# Side-chain edits in a minibinder against a VapC-like toxin

The target is a VapC-like toxin from Pontimonas.

Target sequence: MGVLYLDASAAAKLIVDEQESVALAAFIREHLARQPGSRSPVSSPLVSSDLLRTELLAVTGRVGGNPDDARTLLRSVQLLALTPAVCDAAGRIAGAVVGPALGSLDAIHLASALTVVTHIDWIVTYDKRFRDTARSMGLEVVAPE

Starting minibinder: MTFEEVFEEKLKKHKGDFSPKLFEYIEEILKPYLEMFKNSDKTPEEFSEFLESVFSLAYILERRLDRRR

Predicted starting complex, target first:
């Protein structure tokens, strides 16, 4: 079974009820229910950057989400380290984007996803700039709704 | 601990966190993963971490899918 890479826009919908939250939760449940097949085991069905920890806790403070839910979700996600190499790669991605600028946080998520790209089935994001950039690099992106 | 002992310990630990029907479904999802981990280079401790991740995820997903709490 491959993993799902979540950015903050997707993770927020799992801890705060929004229009897409039910569709997203159902998509993830279906993905988990698939037989694992022949792929190597992973430490979690979900992966993200450790940046997600900051983003998600900030969301709960800003919009009144339940911090216990945020902490529980973060325990379910393999959080990839923010290394100097990932940050350097993010800078190069952001600097190379043609058209609308890619924000630094999205660039970090994209660089982090690339470190585990062979394990990713889907990038899950509701941010259109992140989606478009990820797709331009050949990555599979979904936003269940 | 063996992979089987880890599996049974985690099932016992989390059984009360879900309705019986949902727990049975989660257990059925997890059975193929037991065999996958046994046939891999992973340790029982790594399987234990995976199971905790799945139970935490299942809890969060249920909160979004149960709209009549």
């Amino acid at each position: 079974m491959g993993v799902l890479y979540l950015d903050a826009s997707a993770a927020a919908k799992l801890i705060v009820d929004e229009q897409e939250s039910v569709a997203l939760a159902a998509f993830i449940r279906e993905h988990l229910a698939r037989q694992p097949g022949s792929r190597s085991p992973v430490s979690s069905p979900l992966v993200s950057s450790d940046l997600l920890r900051t983003e998600l806790l900030a969301v709960t403070g800003r919009v009144g989400g339940n911090p216990d839910d945020a902490r529980t979700l973060l325990r379910s996600v393999q959080l990839l380290a923010l290394t100097p190499a990932v940050c350097d790669a993010a800078g190069r991605i952001a600097g190379a984007v043609v058209g609308p600028a890619l924000g630094s946080l999205d660039a970090i998520h994209l660089a982090s996803a690339l470190t585990v790209v062979t394990h990713i089935d889907w990038i899950v994001t509701y941010d259109k700039r992140f989606r478009d950039t990820a797709r331009s690099m050949g990555l599979e992106v979904v936003a269940p709704e | 601990m063996t992979f089987e002992e880890v599996f049974e310990e985690k099932l016992k630990k989390h059984k009360g966190d879900f309705s019986p029907k949902l727990f049975e479904y989660i257990e059925e999802i997890l059975k193929p993963y037991l065999e996958m981990f046994k046939n891999s280079d992973k340790t029982p401790e790594e399987f234990s971490e995976f199971l905790e991740s799945v139970f935490s995820l299942a809890y969060i997903l249920e909160r979004r899918l149960d709209r009549r709490r």

All structures and binding outcomes described here are computed predictions, and none comes from a laboratory measurement.

## S53→D + L57→N + R63→H

Applied to the starting design, S53→D + L57→N + R63→H is predicted to diminish binding greatly. All three sites lie on the binder's third helix, where S53 hydrogen-bonds to the backbone of target S43, L57 packs against target I28 and L46, and R63 forms a salt bridge with target D69. The variant cannot be placed reliably, but a polar amide in that hydrophobic site and the loss of a dependable positive charge are both plausible costs. The start remains the running best.

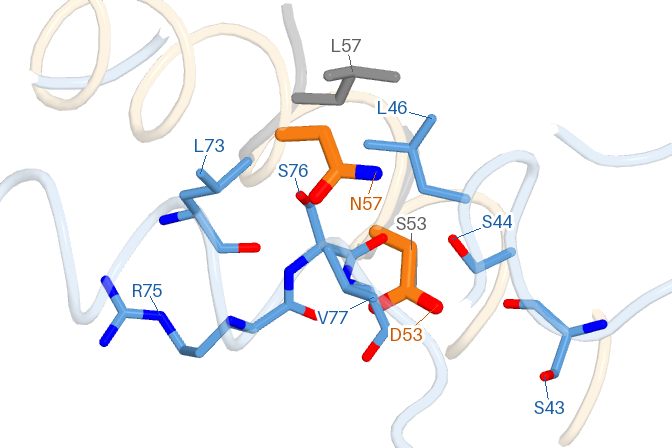
S53→D + L57→N, laid onto the earlier design's pose near target S43, S44, L46 and S76, with old side chains gray, new ones orange and target residues blue. Only one of the repeated predictions is pictured each time, with dashes for its possible hydrogen bonds; only those that persist from model to model count as bonds in the text.

## I29→R + R63→L + R64→N

With I29→R + R63→L + R64→N, predicted affinity decreases. On the binder's second helix, arginine at 29 gives up isoleucine's packing on target L32 while gaining hydrogen bonds to the backbone of target A33 and R34. Leucine at 63 cannot pair with target D69. Asparagine at 64 keeps a hydrogen bond to the backbone of target L14 but loses arginine's salt bridge to target D17. The new bonds apparently fail to repay these losses.

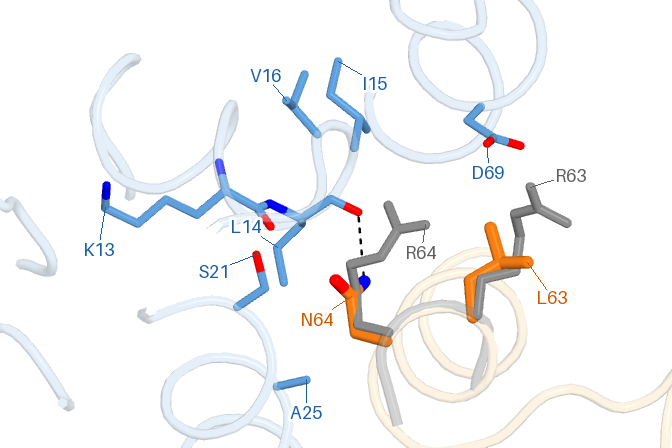
R64→N + R63→L beside target L14, I15, A25 and D69.

## L57→F + R63→E + R64→Q

The variant L57→F + R63→E + R64→Q is a far poorer predicted binder, with no dependable docking arrangement. Glutamate at 63 may repel target D69, and glutamine at 64 lacks the charge that engaged target D17. Phenylalanine keeps position 57 hydrophobic, although its rigid ring may fit badly against target I28 and L46.

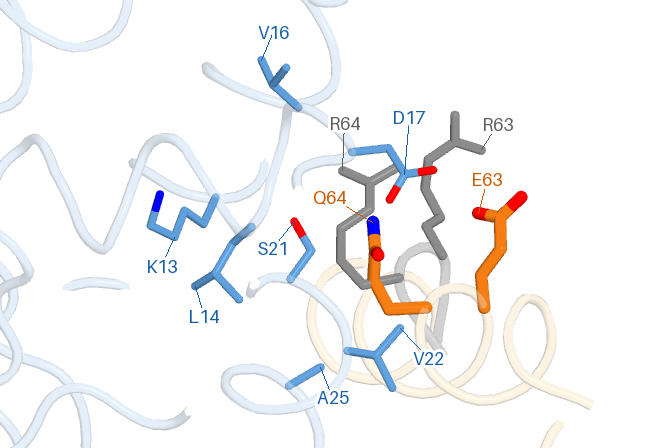
R64→Q + R63→E with target L14, D17, S21 and A25.

## F37→I + Y59→K + I60→V

Predicted affinity falls steeply with F37→I + Y59→K + I60→V. Beforehand, binder F37 rests on target P41, binder Y59 only grazes the target, and binder I60 sits among target L14, D69, T72 and L73. Valine might underfill that site, and removing two aromatic rings could disturb the binder's own packing. No reliable complex emerges to distinguish these explanations.

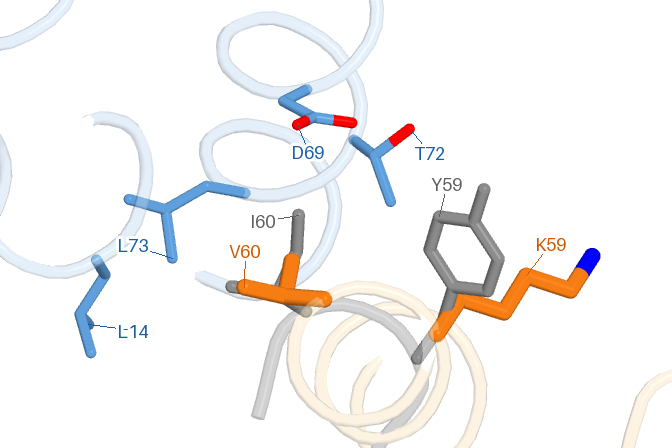
I60→V + Y59→K, laid onto the earlier design's pose near target L14, D69, T72 and L73.

## V54→A + A58→M + R64→V

The combination V54→A + A58→M + R64→V is predicted to boost binding. Alanine at 54 withdraws from target L32, while methionine at 58 reaches target L32 and R29 from a position that had no steady contact. Valine at 64 surrenders arginine's hydrogen bonds and salt bridge and packs on target L14, S21 and A25. Nonpolar packing along these target helices seems to compensate, although no edit can be credited alone. This variant becomes the running best.

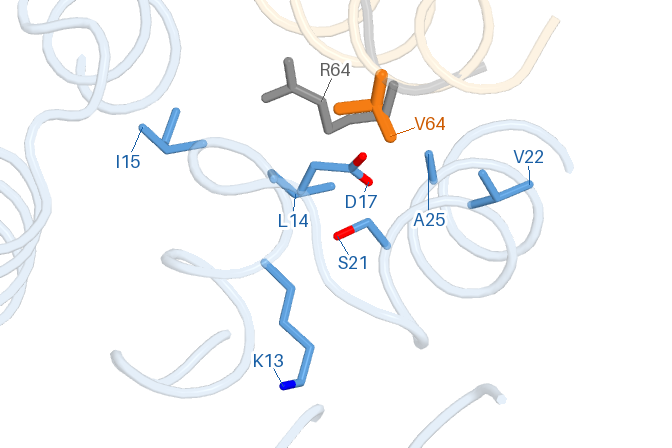
R64→V among target L14, I15, D17, S21 and A25.

## M36→L + L57→E + R68→F

On this new background, M36→L + L57→E + R68→F is predicted to be strongly deleterious, and its placement is uncertain. In the running best, binder M36 touches target P36 and P41, and R68, in the binder's tail, touches target V22. Binder L57 lies against target I28, P45 and L46, so the likeliest problem is the cost of burying glutamate's charge among nonpolar groups.

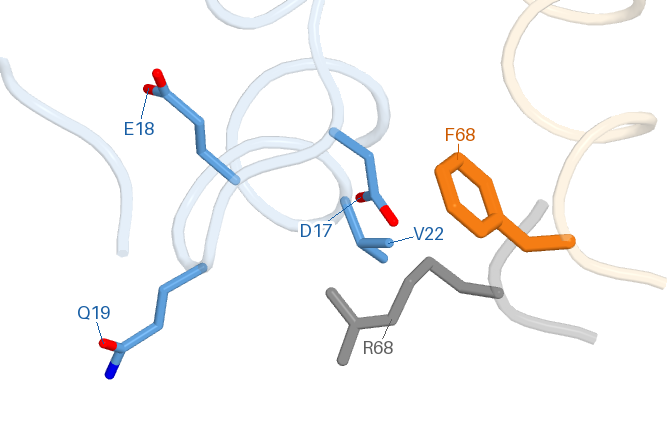
R68→F, laid onto the earlier design's pose near target D17, E18, Q19 and V22.

## P32→V + S53→L + R67→Y

The edits P32→V + S53→L + R67→Y give a poorer predicted binder. Valine at 32 loses proline's contact with target P36, from which binder Y33 also separates. Leucine at 53 touches target S44 and S76 just as serine does, so its bulk brings no new partner. A hydrogen bond from tyrosine at 67 to target D17 appears insufficient to offset the looser contact with the target's loop.

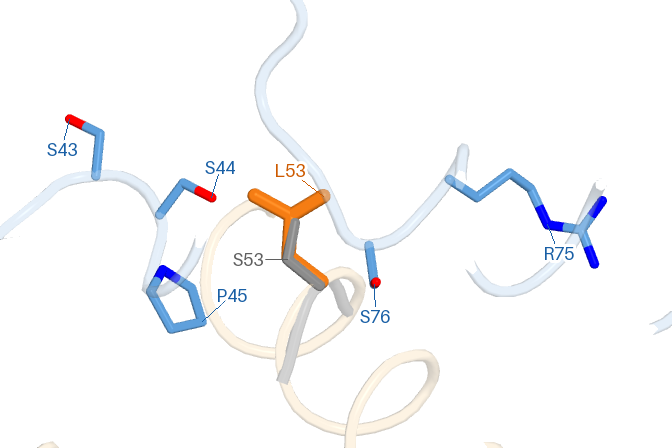
S53→L beside target S43, S44 and S76.

## P32→E + S53→N + A54→V

Together, P32→E + S53→N + A54→V are predicted to be neutral. Glutamate at 32 contacts target Q35 instead of P36, asparagine at 53 hydrogen-bonds to the backbone of target S43, and valine at 54 regains packing on target L32 and P45. Reversing V54→A without apparent cost suggests that it was not the main source of the earlier gain. The running best is unchanged.

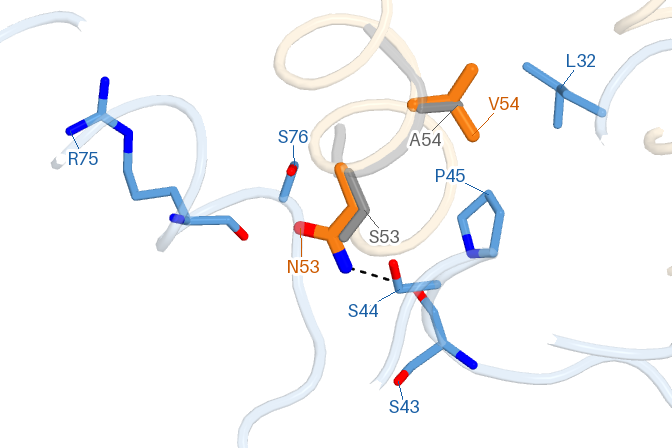
S53→N + A54→V near target L32, S43, P45 and S76.

## F50→W + S53→A + S56→L

Predicted affinity increases with F50→W + S53→A + S56→L, all on the binder's third helix. Tryptophan keeps phenylalanine's contacts with the target's S43–P45 loop and extends to target L32. Alanine at 53 still fits against target S44 and S76. Serine at 56 touches only target S76, whereas leucine also covers target T72 and R75. Broader nonpolar contact probably helps, as may the stronger helix preference of alanine and leucine. The running best now carries all three edits.

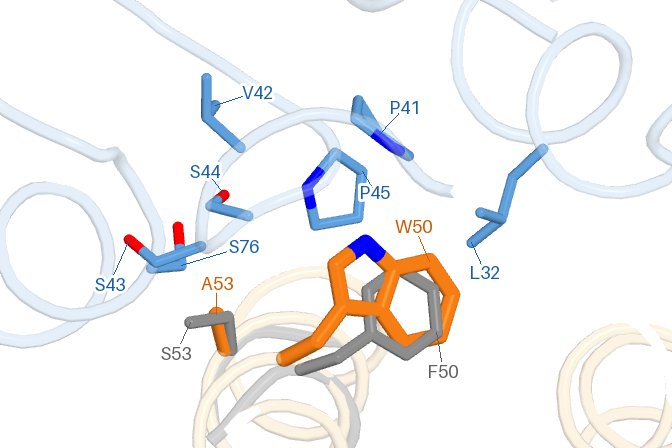
F50→W + S53→A against target L32, S43, S44, P45 and S76.

## K42→H + L61→V + R63→K

Predicted binding is about the same after K42→H + L61→V + R63→K, so the running best stands. Binder loop position 42 scarcely meets the target with either side chain. Valine at 61 loses target L14 and R29 but holds on to target A25 and I28. Lysine preserves the salt bridge to target D69, suggesting that charge matters more at 63 than arginine's particular shape.

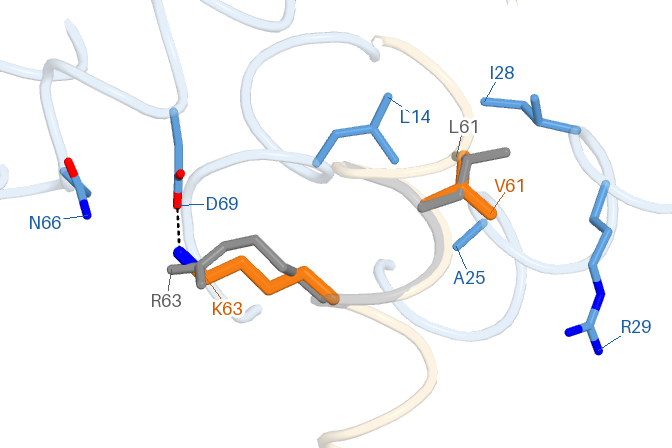
L61→V + R63→K with target L14, A25, I28, R29 and D69.

## I29→V + W50→F + R63→K

The variant I29→V + W50→F + R63→K is likewise predicted to be neutral and is not carried forward. Valine at 29 retains contact with target L32 and A33, and lysine again pairs with target D69. Phenylalanine at 50 loses target L32 yet still covers the target's S43–P45 loop. Tryptophan's extra reach thus seems dispensable, which hints that positions 53 and 56 contributed to the last gain.

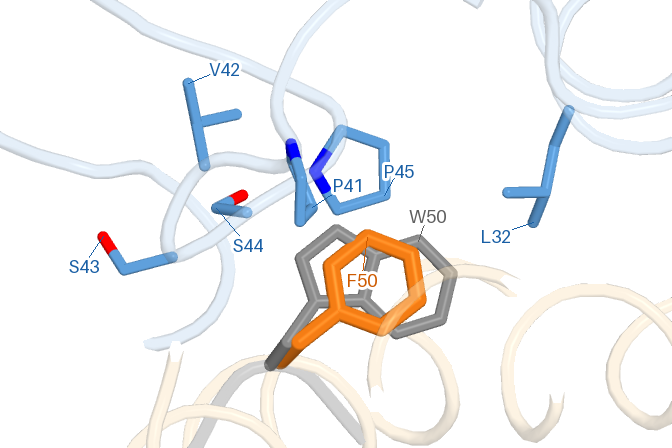
W50→F beside target L32, S43, S44 and P45.

## W50→I + I60→Y + R68→M

A large drop in predicted affinity follows W50→I + I60→Y + R68→M, and the modelled orientation is unreliable. Isoleucine at 50 lacks the broad ring that lay over the target's S43–P45 loop, while tyrosine at 60 may crowd the site formed by target D69, T72 and L73. Methionine also removes a charge from the binder's tail near target V22.

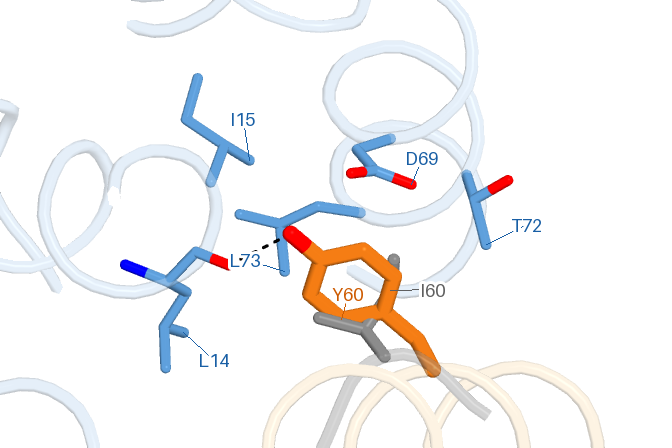
I60→Y near target L14, D69, T72 and L73.

## K42→Y + L56→F + L61→G

Introducing K42→Y + L56→F + L61→G is predicted to diminish binding severely. Tyrosine at 42 gains a hydrogen bond to the backbone of target P41, but phenylalanine at 56 shifts from target R75 and S76 toward L73, and binder I60 loses target D69 and T72. Glycine at 61 all but abandons leucine's site among target L14, A25, I28 and R29. It probably leaves a cavity and may also destabilize the binder's helix.

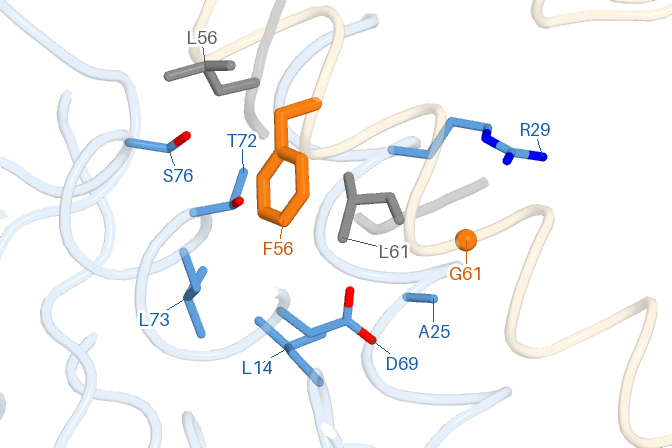
L56→F + L61→G with target L14, A25, R29, T72 and L73.

## F37→Y + E49→Q + L61→V

With F37→Y + E49→Q + L61→V, predicted affinity hardly moves, and the running best is kept. Tyrosine at 37 only brushes target V42, and glutamine at 49 loosens glutamate's contact with target S43, so both positions look peripheral. Valine at 61 again packs on target A25 and I28, apparently preserving the support that glycine could not provide.

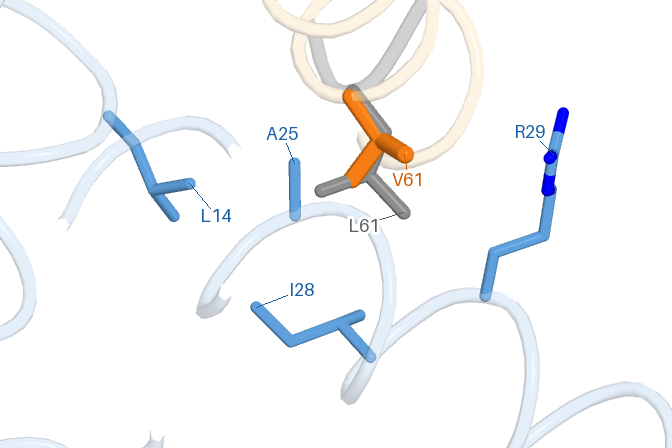
L61→V among target L14, A25, I28 and R29.

## M36→G + L57→Q + R63→H

The edits M36→G + L57→Q + R63→H are predicted to be deleterious. Glycine at 36 loses target P36, and histidine at 63 forfeits the salt bridge to target D69. Glutamine at 57 hydrogen-bonds to target S44 and the backbone of target S76, but leaves target I28. Even a polar group that finds partners may be a poor exchange for leucine here, though the other losses cloud that inference.

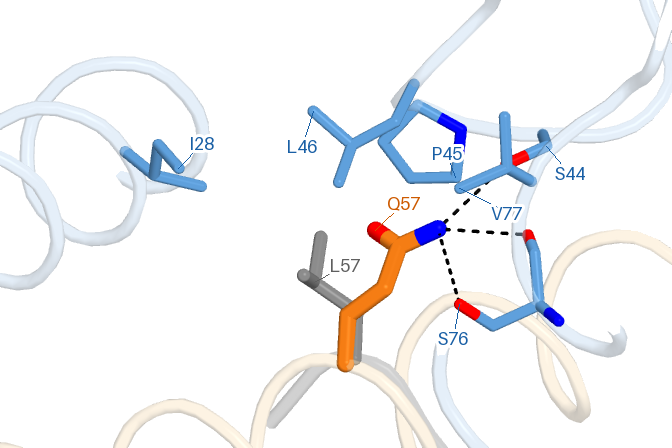
L57→Q with target I28, S44, P45, L46 and S76.

## Y25→D + A53→L + M58→E

Combining Y25→D + A53→L + M58→E yields a much poorer predicted binder. Binder Y25 and M58 both pack on target R29, whose long side chain offers nonpolar surface as well as charge. Aspartate at 25 makes no steady contact, and glutamate at 58 forms a salt bridge to that arginine but releases target L32. Leucine at 53 again adds no partner. The ion pair seems unable to replace the lost packing.

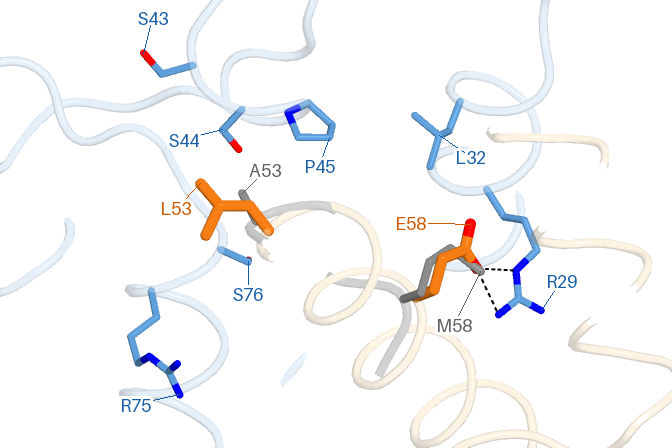
A53→L + M58→E near target R29, L32, S44 and S76.

## P32→V + K42→A + W50→F

Predicted binding is essentially unchanged by P32→V + K42→A + W50→F, which is not adopted. Valine at 32 loses target Q35 but this time keeps target P36, and alanine at 42 settles against target P41. Phenylalanine at 50 again covers the target's S43–P45 loop. Since P32→V is tolerated here, it is unlikely to explain the earlier decline with S53→L and R67→Y by itself.

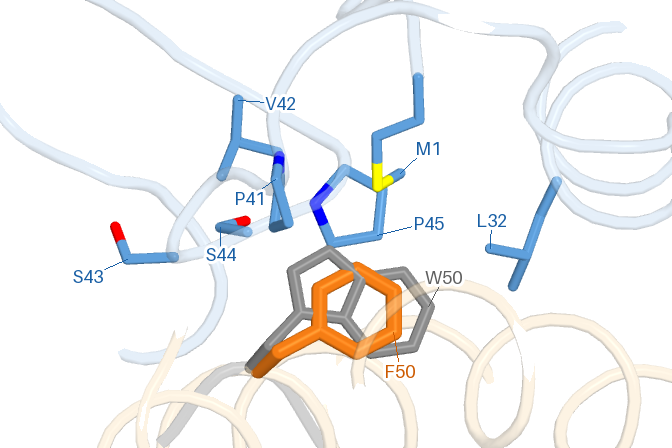
W50→F with target M1, L32, S43, S44 and P45.

## Y33→G + M58→D + I60→S

Predicted affinity decreases sharply with Y33→G + M58→D + I60→S. Glycine at 33 removes a ring that packs on target L32 and P36, along with its hydrogen bond to the backbone of target L32. Aspartate at 58 pairs with target R29 but also leaves target L32, and serine at 60 barely reaches target T72 and L73. Stripping nonpolar surface from both binder helices probably outweighs the new salt bridge.

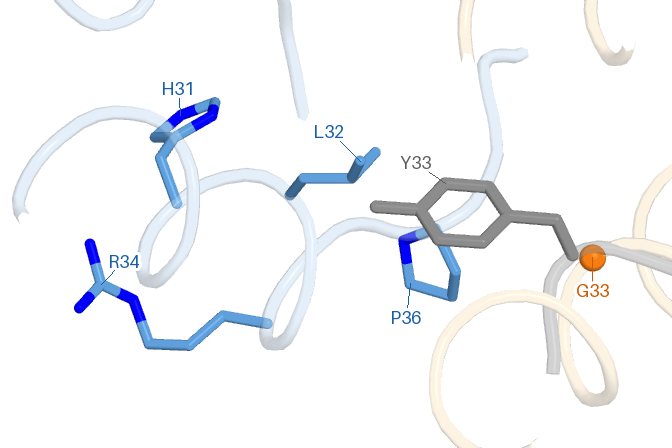
Y33→G beside target H31, L32, R34 and P36.

## L61→V + E62→D + R68→K

The variant L61→V + E62→D + R68→K is predicted to bind about as well as the running best and does not replace it. Valine at 61 keeps target A25, I28 and R29. Aspartate at 62, shorter than glutamate, loses the salt bridge to target R29, and lysine at 68 only skims target V22. Neither of those contacts appears essential.

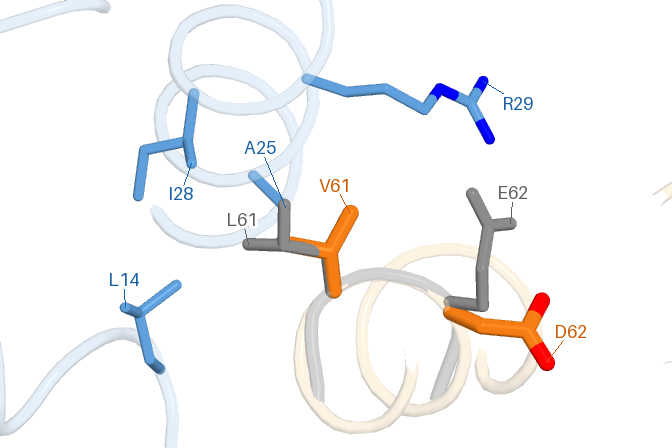
L61→V + E62→D near target L14, A25, I28 and R29.

## The final design

The best predicted binder overall combines V54→A + A58→M + R64→V with F50→W + S53→A + S56→L. It improves on the start in predicted affinity, and its interface is modelled with confidence.

Final sequence: MTFEEVFEEKLKKHKGDFSPKLFEYIEEILKPYLEMFKNSDKTPEEFSEWLEAAFLLMYILERVLDRRR

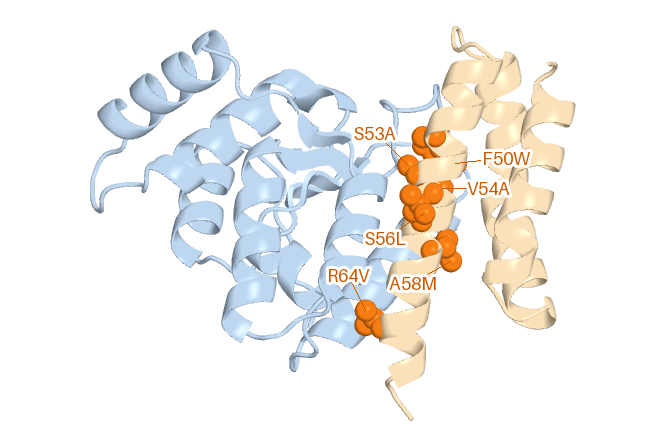
The final complex, with the target pale blue, the binder pale orange and side chains that differ from the start as orange spheres.

## What the target wants from a binder

Because edits were made in groups, each positional preference is an inference. The predictions favor a largely nonpolar face on the binder's third helix. Position 50 suits an aromatic ring, tryptophan or phenylalanine, over the target's S43–P45 loop. Position 53 suits a compact side chain, and 54 accepts alanine or valine. Leucine at 56 and isoleucine at 60 cover the target helix around T72, while leucine at 57 meets target I28, P45 and L46; every variant replacing L57 or I60 is a poorer predicted binder. Methionine at 58, leucine or valine at 61, and valine at 64 complete the face, along target L14, A25, R29 and L32.

Around this core, the predictions favor arginine or lysine at binder position 63, opposite target D69. They also favor keeping Y25, Y33 and a branched nonpolar residue at 29 on the binder's second helix, against target R29, L32, A33 and P36. Binder positions 32, 42, 49 and 62 appear more forgiving.

The binder edits to avoid are polar or charged groups at 57, acids at 58, leucine at 53, aromatic rings at 56, 57 or 60, and glycine in the contacting helices. In these predictions, a new hydrogen bond or salt bridge is seldom worth the nonpolar packing given up for it.